The target is a YdeI/OmpD-associated family protein from Bacteroidota, or possibly one domain of it: MTIKTGENGSWSILDEVEELVIPENLNDDFANSQGSFDYFNGLSKSTKKILLYWVISAKRKVTRRKRNLEIAENASKNLIPKQFR

The starting binder is a nanobody of 126 residues: QVQLVESGGGLVQAGGSLRLSCAVSGRTISNFGMGWFRQAPGKEREFVATISKSGGSTLYADSVKGRFTISRDTAKNMVFLQMNSLKIEDTALYYCAVDRSLSDSPSGNERRFDYWGQGTQVTVSS

This is the structural model for those sequences.
Amino acid sequence: MTIKTGENGSWSILDEVEELVIPENLNDDFANSQGSFDYFNGLSKSTKKILLYWVISAKRKVTRRKRNLEIAENASKNLIPKQFR
Amino acid sequence: QVQLVESGGGLVQAGGSLRLSCAVSGRTISNFGMGWFRQAPGKEREFVATISKSGGSTLYADSVKGRFTISRDTAKNMVFLQMNSLKIEDTALYYCAVDRSLSDSPSGNERRFDYWGQGTQVTVSS
């Protein structure tokens, strides 16, 4: 697994979250869940950051994948994951 | 499914011009920055130009500043690269890609980009 930080150490998971970088698989999940991207994109910057950090901070790929799906599936229903409501 | 298709490449004399186009399907580009990258034979893929989702900010590699212009047409869901004063060194396979960031801040960091097209070949002859 490639580390998430940049080669020179200036790029961190906080930098990705601050720039609102969508994790690779999450974009695919949005594309497969009708309406989910529009809902997610309409959230406040702070809410987006909370959700993106929740995904990217997971240590295991399986957990990150699960969190991606949970975000996209709930967003298609105009909801954020229940632990954040 | 998001797909990007580059076109407009070809053979051109040094000093000439070409305009590359990138057609995006499966997603509106209105919410995303876009970028052009290139790969010459035997070299790593390198950043060329990127443009913010609003179109208000751009970045260029030093090697192309003043010669290349990135632009976008959100209504047509397209991105362009106008290449002027072409040099032999510009010979490469040119790719467009989608910036994964929802911010309006462009970046030349290849790791931030996804949904790479197949590329269009630009060959500059002397």
């Amino acid at each position: 697994m490639t580390i998430k930080t940049g080669e020179n150490g200036s790029w961190s998971i906080l930098d990705e979250v601050e720039e609102l970088v969508i994790p690779e698989n999450l974009n695919d999940d949005f594309a497969n869940s009708q309406g989910s991207f529009d809902y997610f994109n309409g959230l406040s910057k702070s809410t987006k950051k909370i959700l993106l950090y929740w995904v990217i901070s997971a240590k295991r790929k399986v957990t990150r994948r699960k969190r991606n799906l949970e975000i996209a599936e709930n967003a298609s229903k105009n909801l954020i994951p229940k632990q954040f409501r | 499914q998001v797909q990007l298709v580059e076109s407009g490449g070809g053979l051109v004399q040094a000093g000439g011009s070409l305009r590359l186009s990138c057609a995006v399907s499966g997603r509106t580009i209105s919410n995303f920055g876009m970028g052009w990258f290139r790969q010459a034979p035997g070299k790593e893929r390198e950043f060329v130009a990127t443009i913010s989702k609003s179109g208000g900010s751009t970045l260029y590699a030093d090697s192309v500043k003043g010669r290349f212009t990135i632009s976008r047409d959100t209504a047509k869901n397209m991105v362009f690269l106008q290449m002027n004063s072409l040099k032999i060194e510009d010979t490469a396979l040119y790719y467009c890609a989608v910036d994964r960031s929802l911010s309006d801040s462009p970046s030349g960091n290849e790791r931030r980009f996804d949904y790479w097209g197949q590329g269009t070949q630009v060959t500059v002859s002397s």

Residues are numbered sequentially along each chain, not by an antibody scheme. The site centres on the target's stretch from E19 to D28, which mixes acidic and hydrophobic side chains, together with nearby helical residues such as F37, F40, N41 and K48. The nanobody meets it mainly through CDR3, with help from CDR1. All structures and effects here come from comparing computed models, and none is measured. Each candidate makes replacements in the template, meaning the best binder so far, and is judged against it.

Should R100H/L102P go into affinity maturation? In CDR3, R100 lies against target V21 and E24 and hydrogen bonds to the backbone of I22. L102 pairs its backbone with target L20 and nestles among L20, I22, F37, F40 and K48.

No; it is predicted to undermine binding severely. The model finds no convincing placement for the binder. Proline lacks the amide hydrogen used in backbone pairing and may disrupt the loop, though the histidine could also contribute.

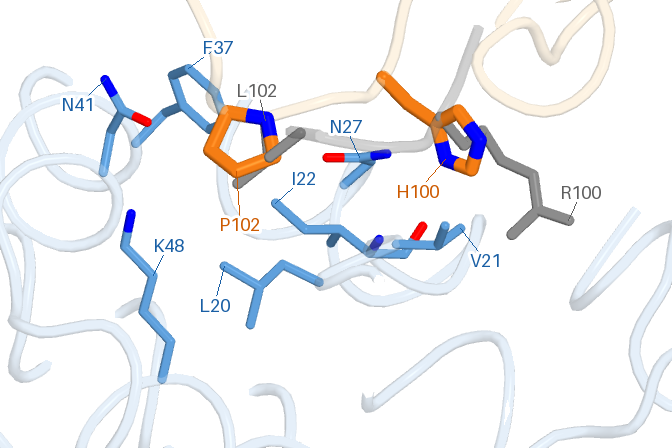
R100H/L102P near target L20, I22 and F37, with old side chains in gray, new ones in orange and target residues in blue. Here and below, any dashes link polar atoms that lie close in one sampled model; the text counts only contacts that most of the models share.

Is S105L/R111V a better predicted binder than the template? Both positions are in CDR3, where S105 only grazes target E19 and R111 brushes W11 and E16.

No, it is predicted to bind worse. Neither new side chain keeps a steady contact, and binder Y115 stops packing against target N27. The hydrophobic groups apparently find nothing to cover, and losing a positive charge near acidic residues may hurt.

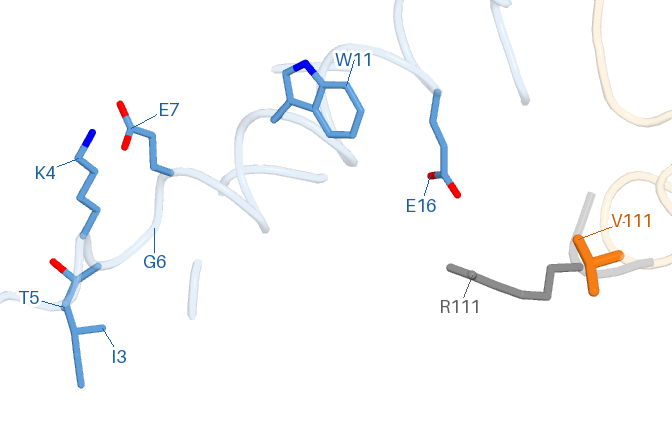
R111V with target E7, W11 and E16.

Following K53R/S105R, how does the binder compare with the template? K53, in CDR2, has no stable partner, and S105 only just reaches target E19.

It is predicted to bind better and becomes the template. R53 hydrogen bonds to target N41, while R105 lies against E19 and forms a salt bridge with it. Arginine's reach and charge plausibly suit these polar partners, although either replacement could account for the gain.

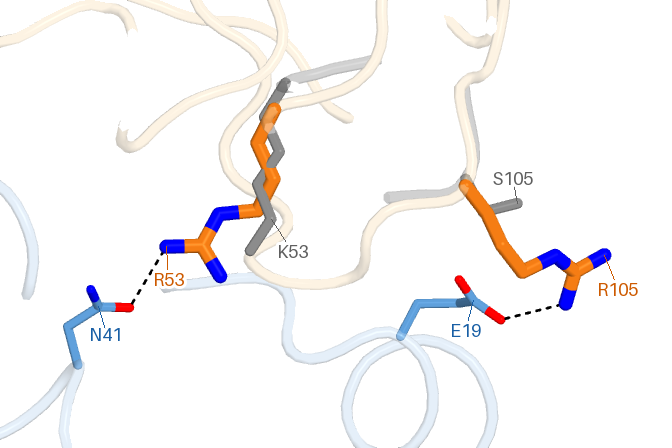
K53R/S105R with target E19 and N41.

Does S103L/D114G merit a place in maturation? In CDR3, S103 touches target E19 and hydrogen bonds to it, including backbone to backbone. D114 rests against target E24, bringing two negative charges together.

Yes; it seems to boost predicted binding, and both replacements are carried forward. L103 gives up the hydrogen bonds but packs against target E19 and L20, while G114 hardly touches E24. Binder Y115 gains a backbone hydrogen bond to E24, and binder R27 and R111 settle against target A31 and W11, respectively. Binder R53 loses its bond to N41, and R100 its packing with E24. Added hydrophobic contact and relief of repulsion are both plausible causes.

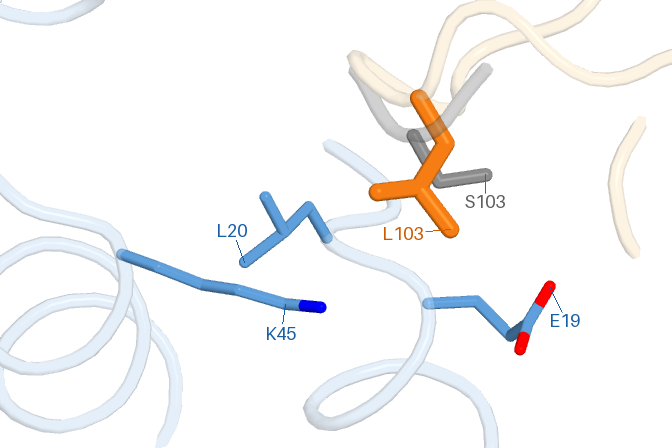
S103L with target E19, L20 and K45.

Would you agree that L102F/R111Q improves on the template? L102 occupies the pocket formed by target L20, I22, F37, F40 and K48, and R111 leans on target W11.

Disagree; it is predicted to bind far worse. F102 keeps the leucine's partners and adds target N41, and Q111 still meets W11, so the contacts do not explain the drop. The ring may fit the pocket poorly, but the paired replacements leave that unsettled.

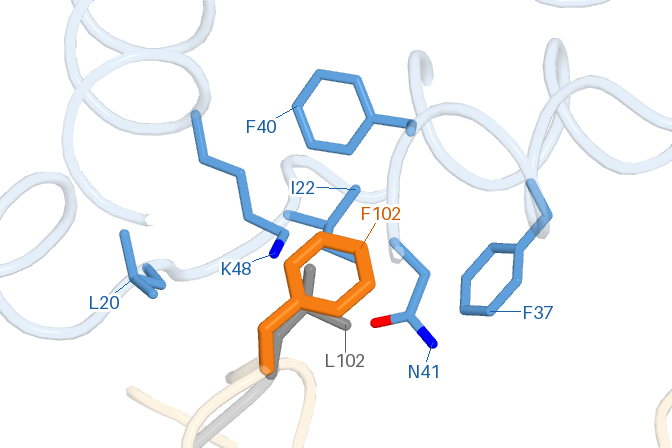
L102F with target L20, I22, F37, F40, N41 and K48.

Where does R111V/Y115L leave the binder? R111 packs against target W11. Y115, at the end of CDR3, rests on target E24 and hydrogen bonds to E24, N27 and D28.

Its predicted binding is much weaker than the template's. V111 still touches W11, but L115 keeps only the packing against E24. Binder R27 trades its contacts with target N27 and A31 for a salt bridge to E24. The loss of the tyrosine's hydrogen bonds is a likely cost, though valine may share the blame.

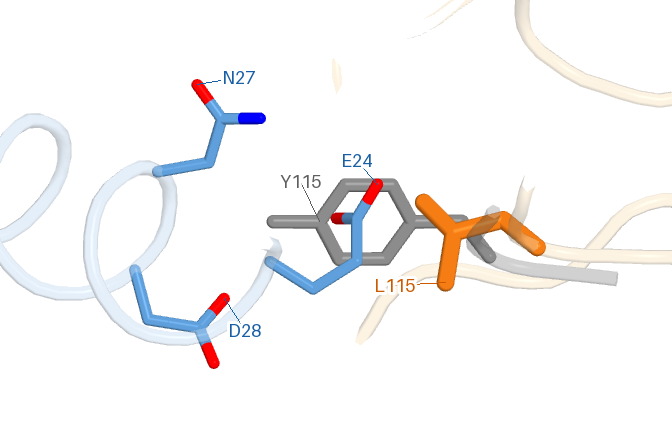
Y115L with target E24, N27 and D28.

Should R111N be included in maturation? The arginine's one steady partner is target W11.

It is optional; predicted binding is about the same, and the template stays. N111 also packs against W11. Binder R53 regains its bond to target N41, while binder L102 and R112 lose packing with L20 and V21, respectively. The contact with W11 apparently does not require a long, charged side chain.

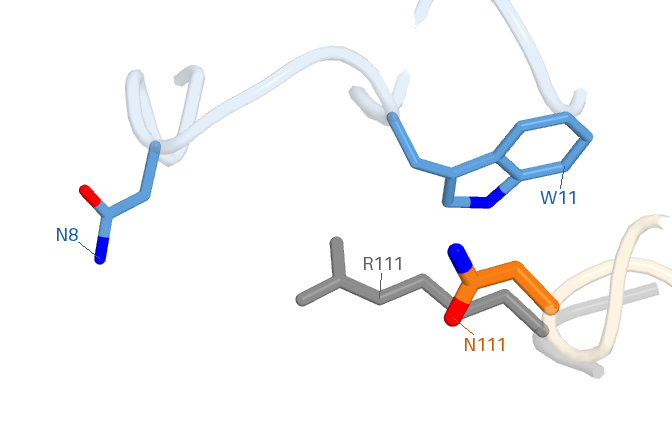
R111N with target N8 and W11.

Is it fair to call F32T/R100H a better binder? F32, in CDR1, packs against target F37, while R100 touches target V21 and hydrogen bonds to the backbone of I22.

No; the model has it binding worse. T32 scarcely reaches F37, and binder N31 loses that contact too. H100 keeps the backbone pairing with I22 and adds a hydrogen bond to target N27, but leaves V21. Uncovering F37 may be costly, although the two effects cannot be separated.

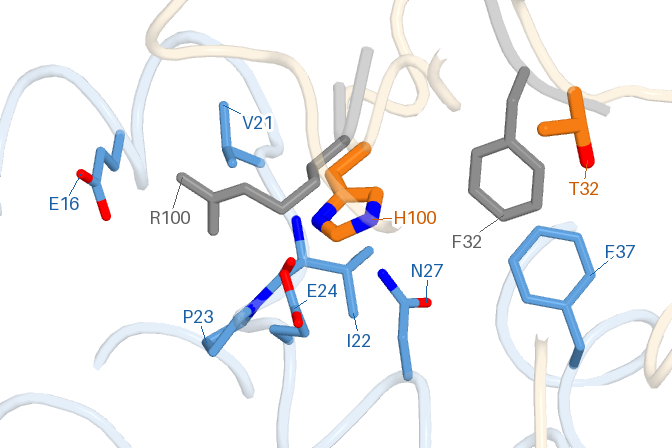
F32T/R100H with target V21, I22, N27 and F37.

How does the binder compare after L102E? The leucine sits among target L20, I22, F37 and F40, with K48 alongside.

It is expected to bind worse than the template. E102 preserves the backbone pairing with L20 and forms a salt bridge with K48, but loses F37. The salt bridge probably cannot repay the cost of putting a charge in a largely hydrophobic pocket.

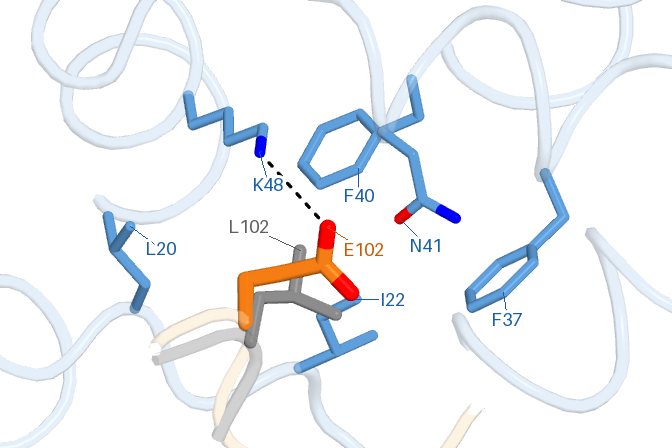
L102E with target L20, I22, F37, F40 and K48.

Does R100M belong in the maturation round? R100 lies against target V21 and bonds to the backbone of I22 through both its own backbone and its side chain.

Yes; it is predicted to strengthen binding and joins the template. M100 keeps the backbone pairing and now packs against target I22 and N27 in place of V21. A flexible, uncharged side chain seems to fit here well enough to outweigh a lost hydrogen bond.

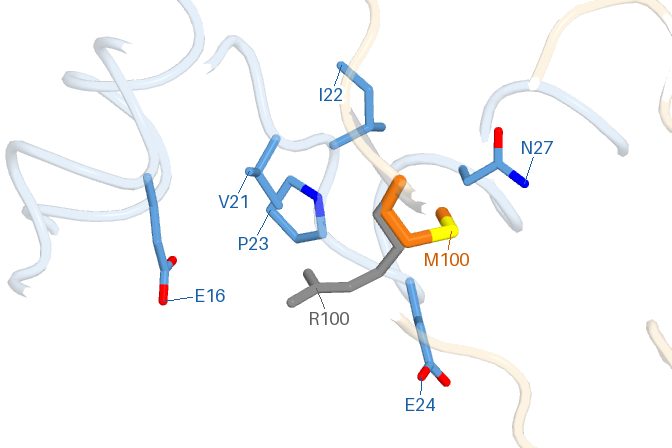
R100M with target V21, I22, E24 and N27.

Does the claim that R27K/G114D beats the template hold up? R27, in CDR1, rests on target A31, and G114 makes only glancing contact with target E24.

It does not; predicted binding is far worse. K27 hydrogen bonds to target N27, while D114 again places a negative charge against E24. Binder Y115 loses its hydrogen bonds with E24. Repulsion and the disturbance of the neighbouring tyrosine offer a likely explanation, though the lysine is not cleared.

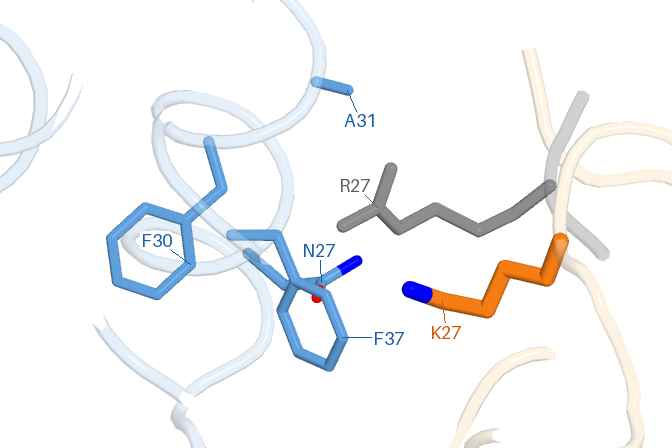
R27K with target N27, F30, A31 and F37.

Following Y115N, how does the binder measure up? The tyrosine packs against target E24 and hydrogen bonds to E24, N27 and D28.

It binds worse in the model. N115 retains the packing and one backbone hydrogen bond with E24 but loses N27 and D28, and binder M100 slips off target I22. Asparagine is polar, yet probably too short to span these partners.

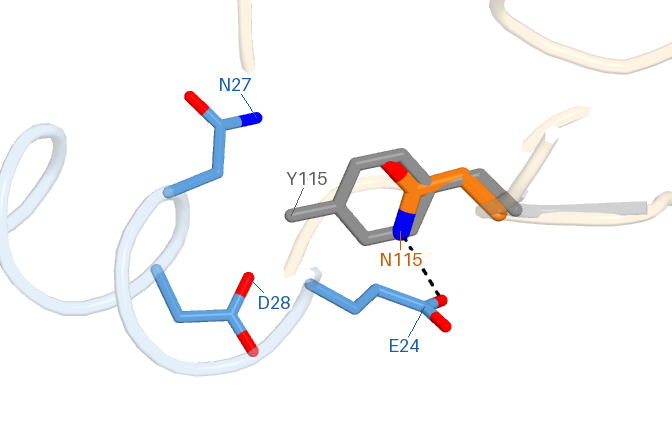
Y115N with target E24, N27 and D28.

Should Y115L by itself go forward to maturation? It replaces the same tyrosine, which links target E24, N27 and D28.

No; it seems to weaken predicted binding. Like asparagine, L115 keeps the packing and a backbone hydrogen bond with E24 but no bond to N27 or D28. Since a polar and a hydrophobic substitute both fall short, the position probably needs tyrosine's combination of reach and hydrogen bonding.

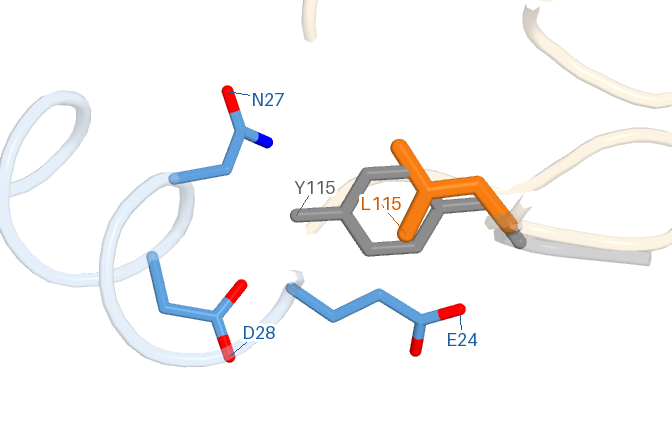
Y115L with target E24, N27 and D28.

Would you agree that M100Y/Y115N outdoes the template? M100 pairs with the backbone of target I22 and packs against I22 and N27, while Y115 holds target E24, N27 and D28.

Disagree; it is computed to bind much worse. Y100 keeps the backbone pairing and N27 but no longer packs against I22, and N115 is left just skimming E24. The drop exceeds that of Y115N alone, suggesting that the bulky ring at 100 adds a penalty in this combination.

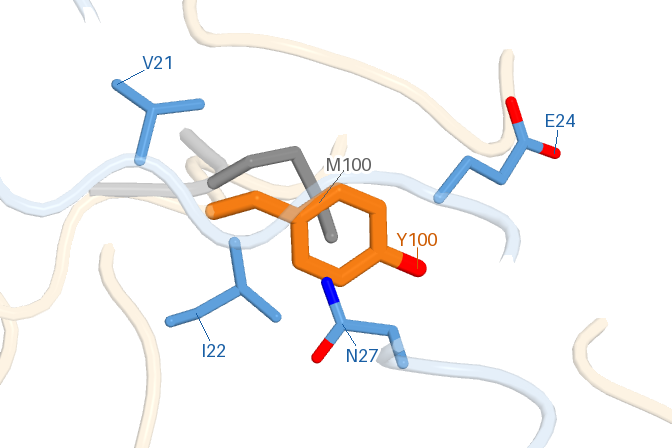
M100Y with target V21, I22, E24 and N27.

How does the binder fare with S101G? This CDR3 serine hydrogen bonds to the backbone of target E19.

Its predicted binding is weaker than the template's. G101 only brushes target E19, L20 and V21, and binder L102 loses contact with target K48. Glycine removes the hydroxyl and may also loosen the segment that pairs with the target's backbone.

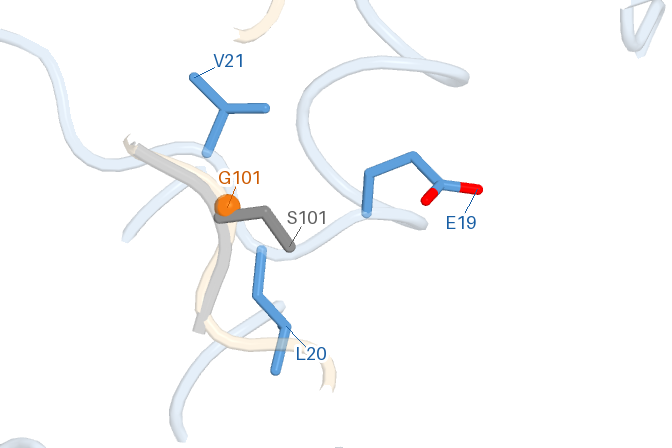
S101G with target E19, L20 and V21.

Is L102H/Y115R one to take into maturation? L102 fills the pocket around target L20, I22, F37 and F40, and Y115 bonds to target E24, N27 and D28.

No; it is predicted to damage binding badly, and no reliable bound arrangement emerges. Arginine might seem suited to the acidic E24 and D28, but altering two main anchors together probably removes too much. Their separate shares are unknown.

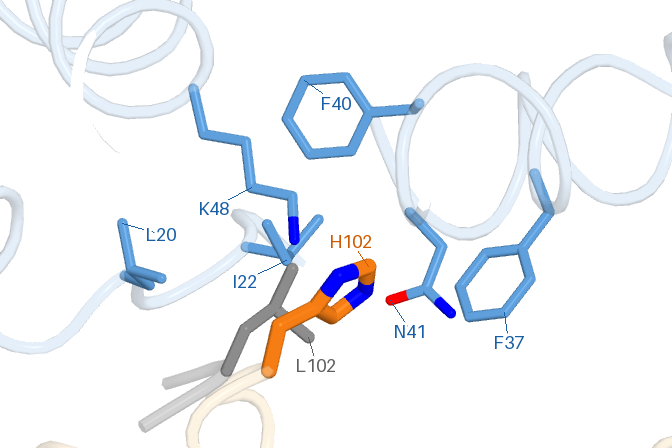
L102H with target L20, I22, F37, F40 and K48.

Is R27Q a better binder than the template? The binder's R27 packs against target A31.

No, it is predicted to be about equal, so the arginine stays. Q27 exchanges that packing for a hydrogen bond to target N27. This tolerance hints that the aspartate caused most of the loss with R27K/G114D, although lysine is never tried alone.

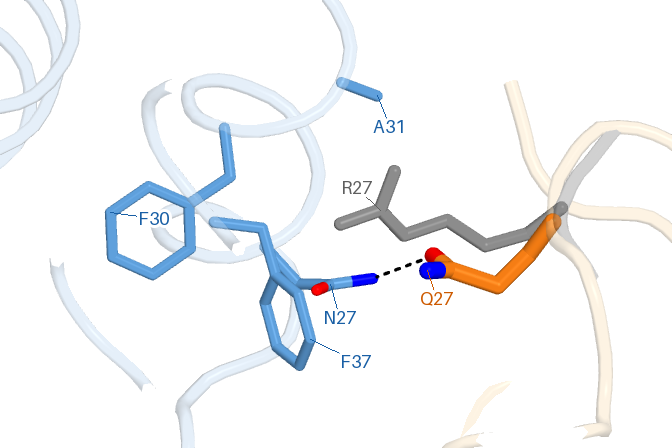
R27Q with target N27, F30, A31 and F37.

The best design overall carries K53R/R100M/S103L/S105R/D114G. It has a confidently modelled interface and is predicted to bind far better than the starting nanobody: QVQLVESGGGLVQAGGSLRLSCAVSGRTISNFGMGWFRQAPGKEREFVATISRSGGSTLYADSVKGRFTISRDTAKNMVFLQMNSLKIEDTALYYCAVDMSLLDRPSGNERRFGYWGQGTQVTVSS

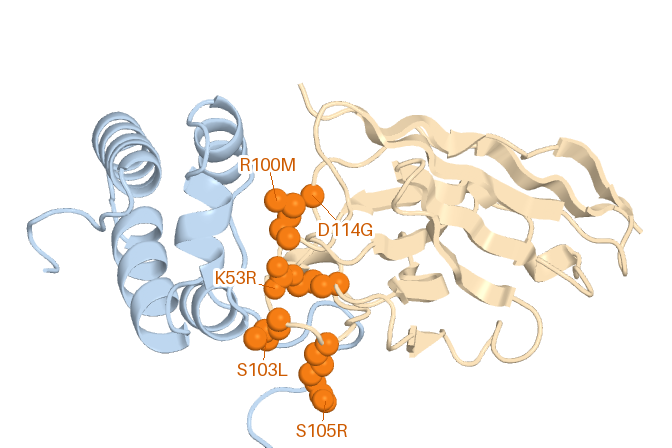
The final complex, with the target in pale blue, the binder in pale orange and the side chains that differ from the start as orange spheres.

What does this target want from a binder? The predictions favor a CDR3 that pairs with the backbone of target E19 to I22. That segment does best with flexible, uncharged methionine at binder position 100, serine's hydroxyl at 101 and leucine at 102, in the pocket of target L20, I22, F37 and F40. Binder Y115 is the other anchor, bridging target E24, N27 and D28.

Around this core, binder N31 and F32 cover target F37, R53 can bond to N41, and R112 forms a salt bridge with E19. Leucine at 103, arginine at 105 and glycine at 114 all come from improved candidates, but none is tested alone, and R105 has no steady contact in the final model. Binder positions 27 and 111 tolerate glutamine and asparagine, respectively.

The predictions argue against a charge at 102, glycine at 101 and shorter side chains at 115. With less certainty, they also disfavor proline or rings at 102, rings at 100, a small residue at 32 and an acid at 114, beside target E24.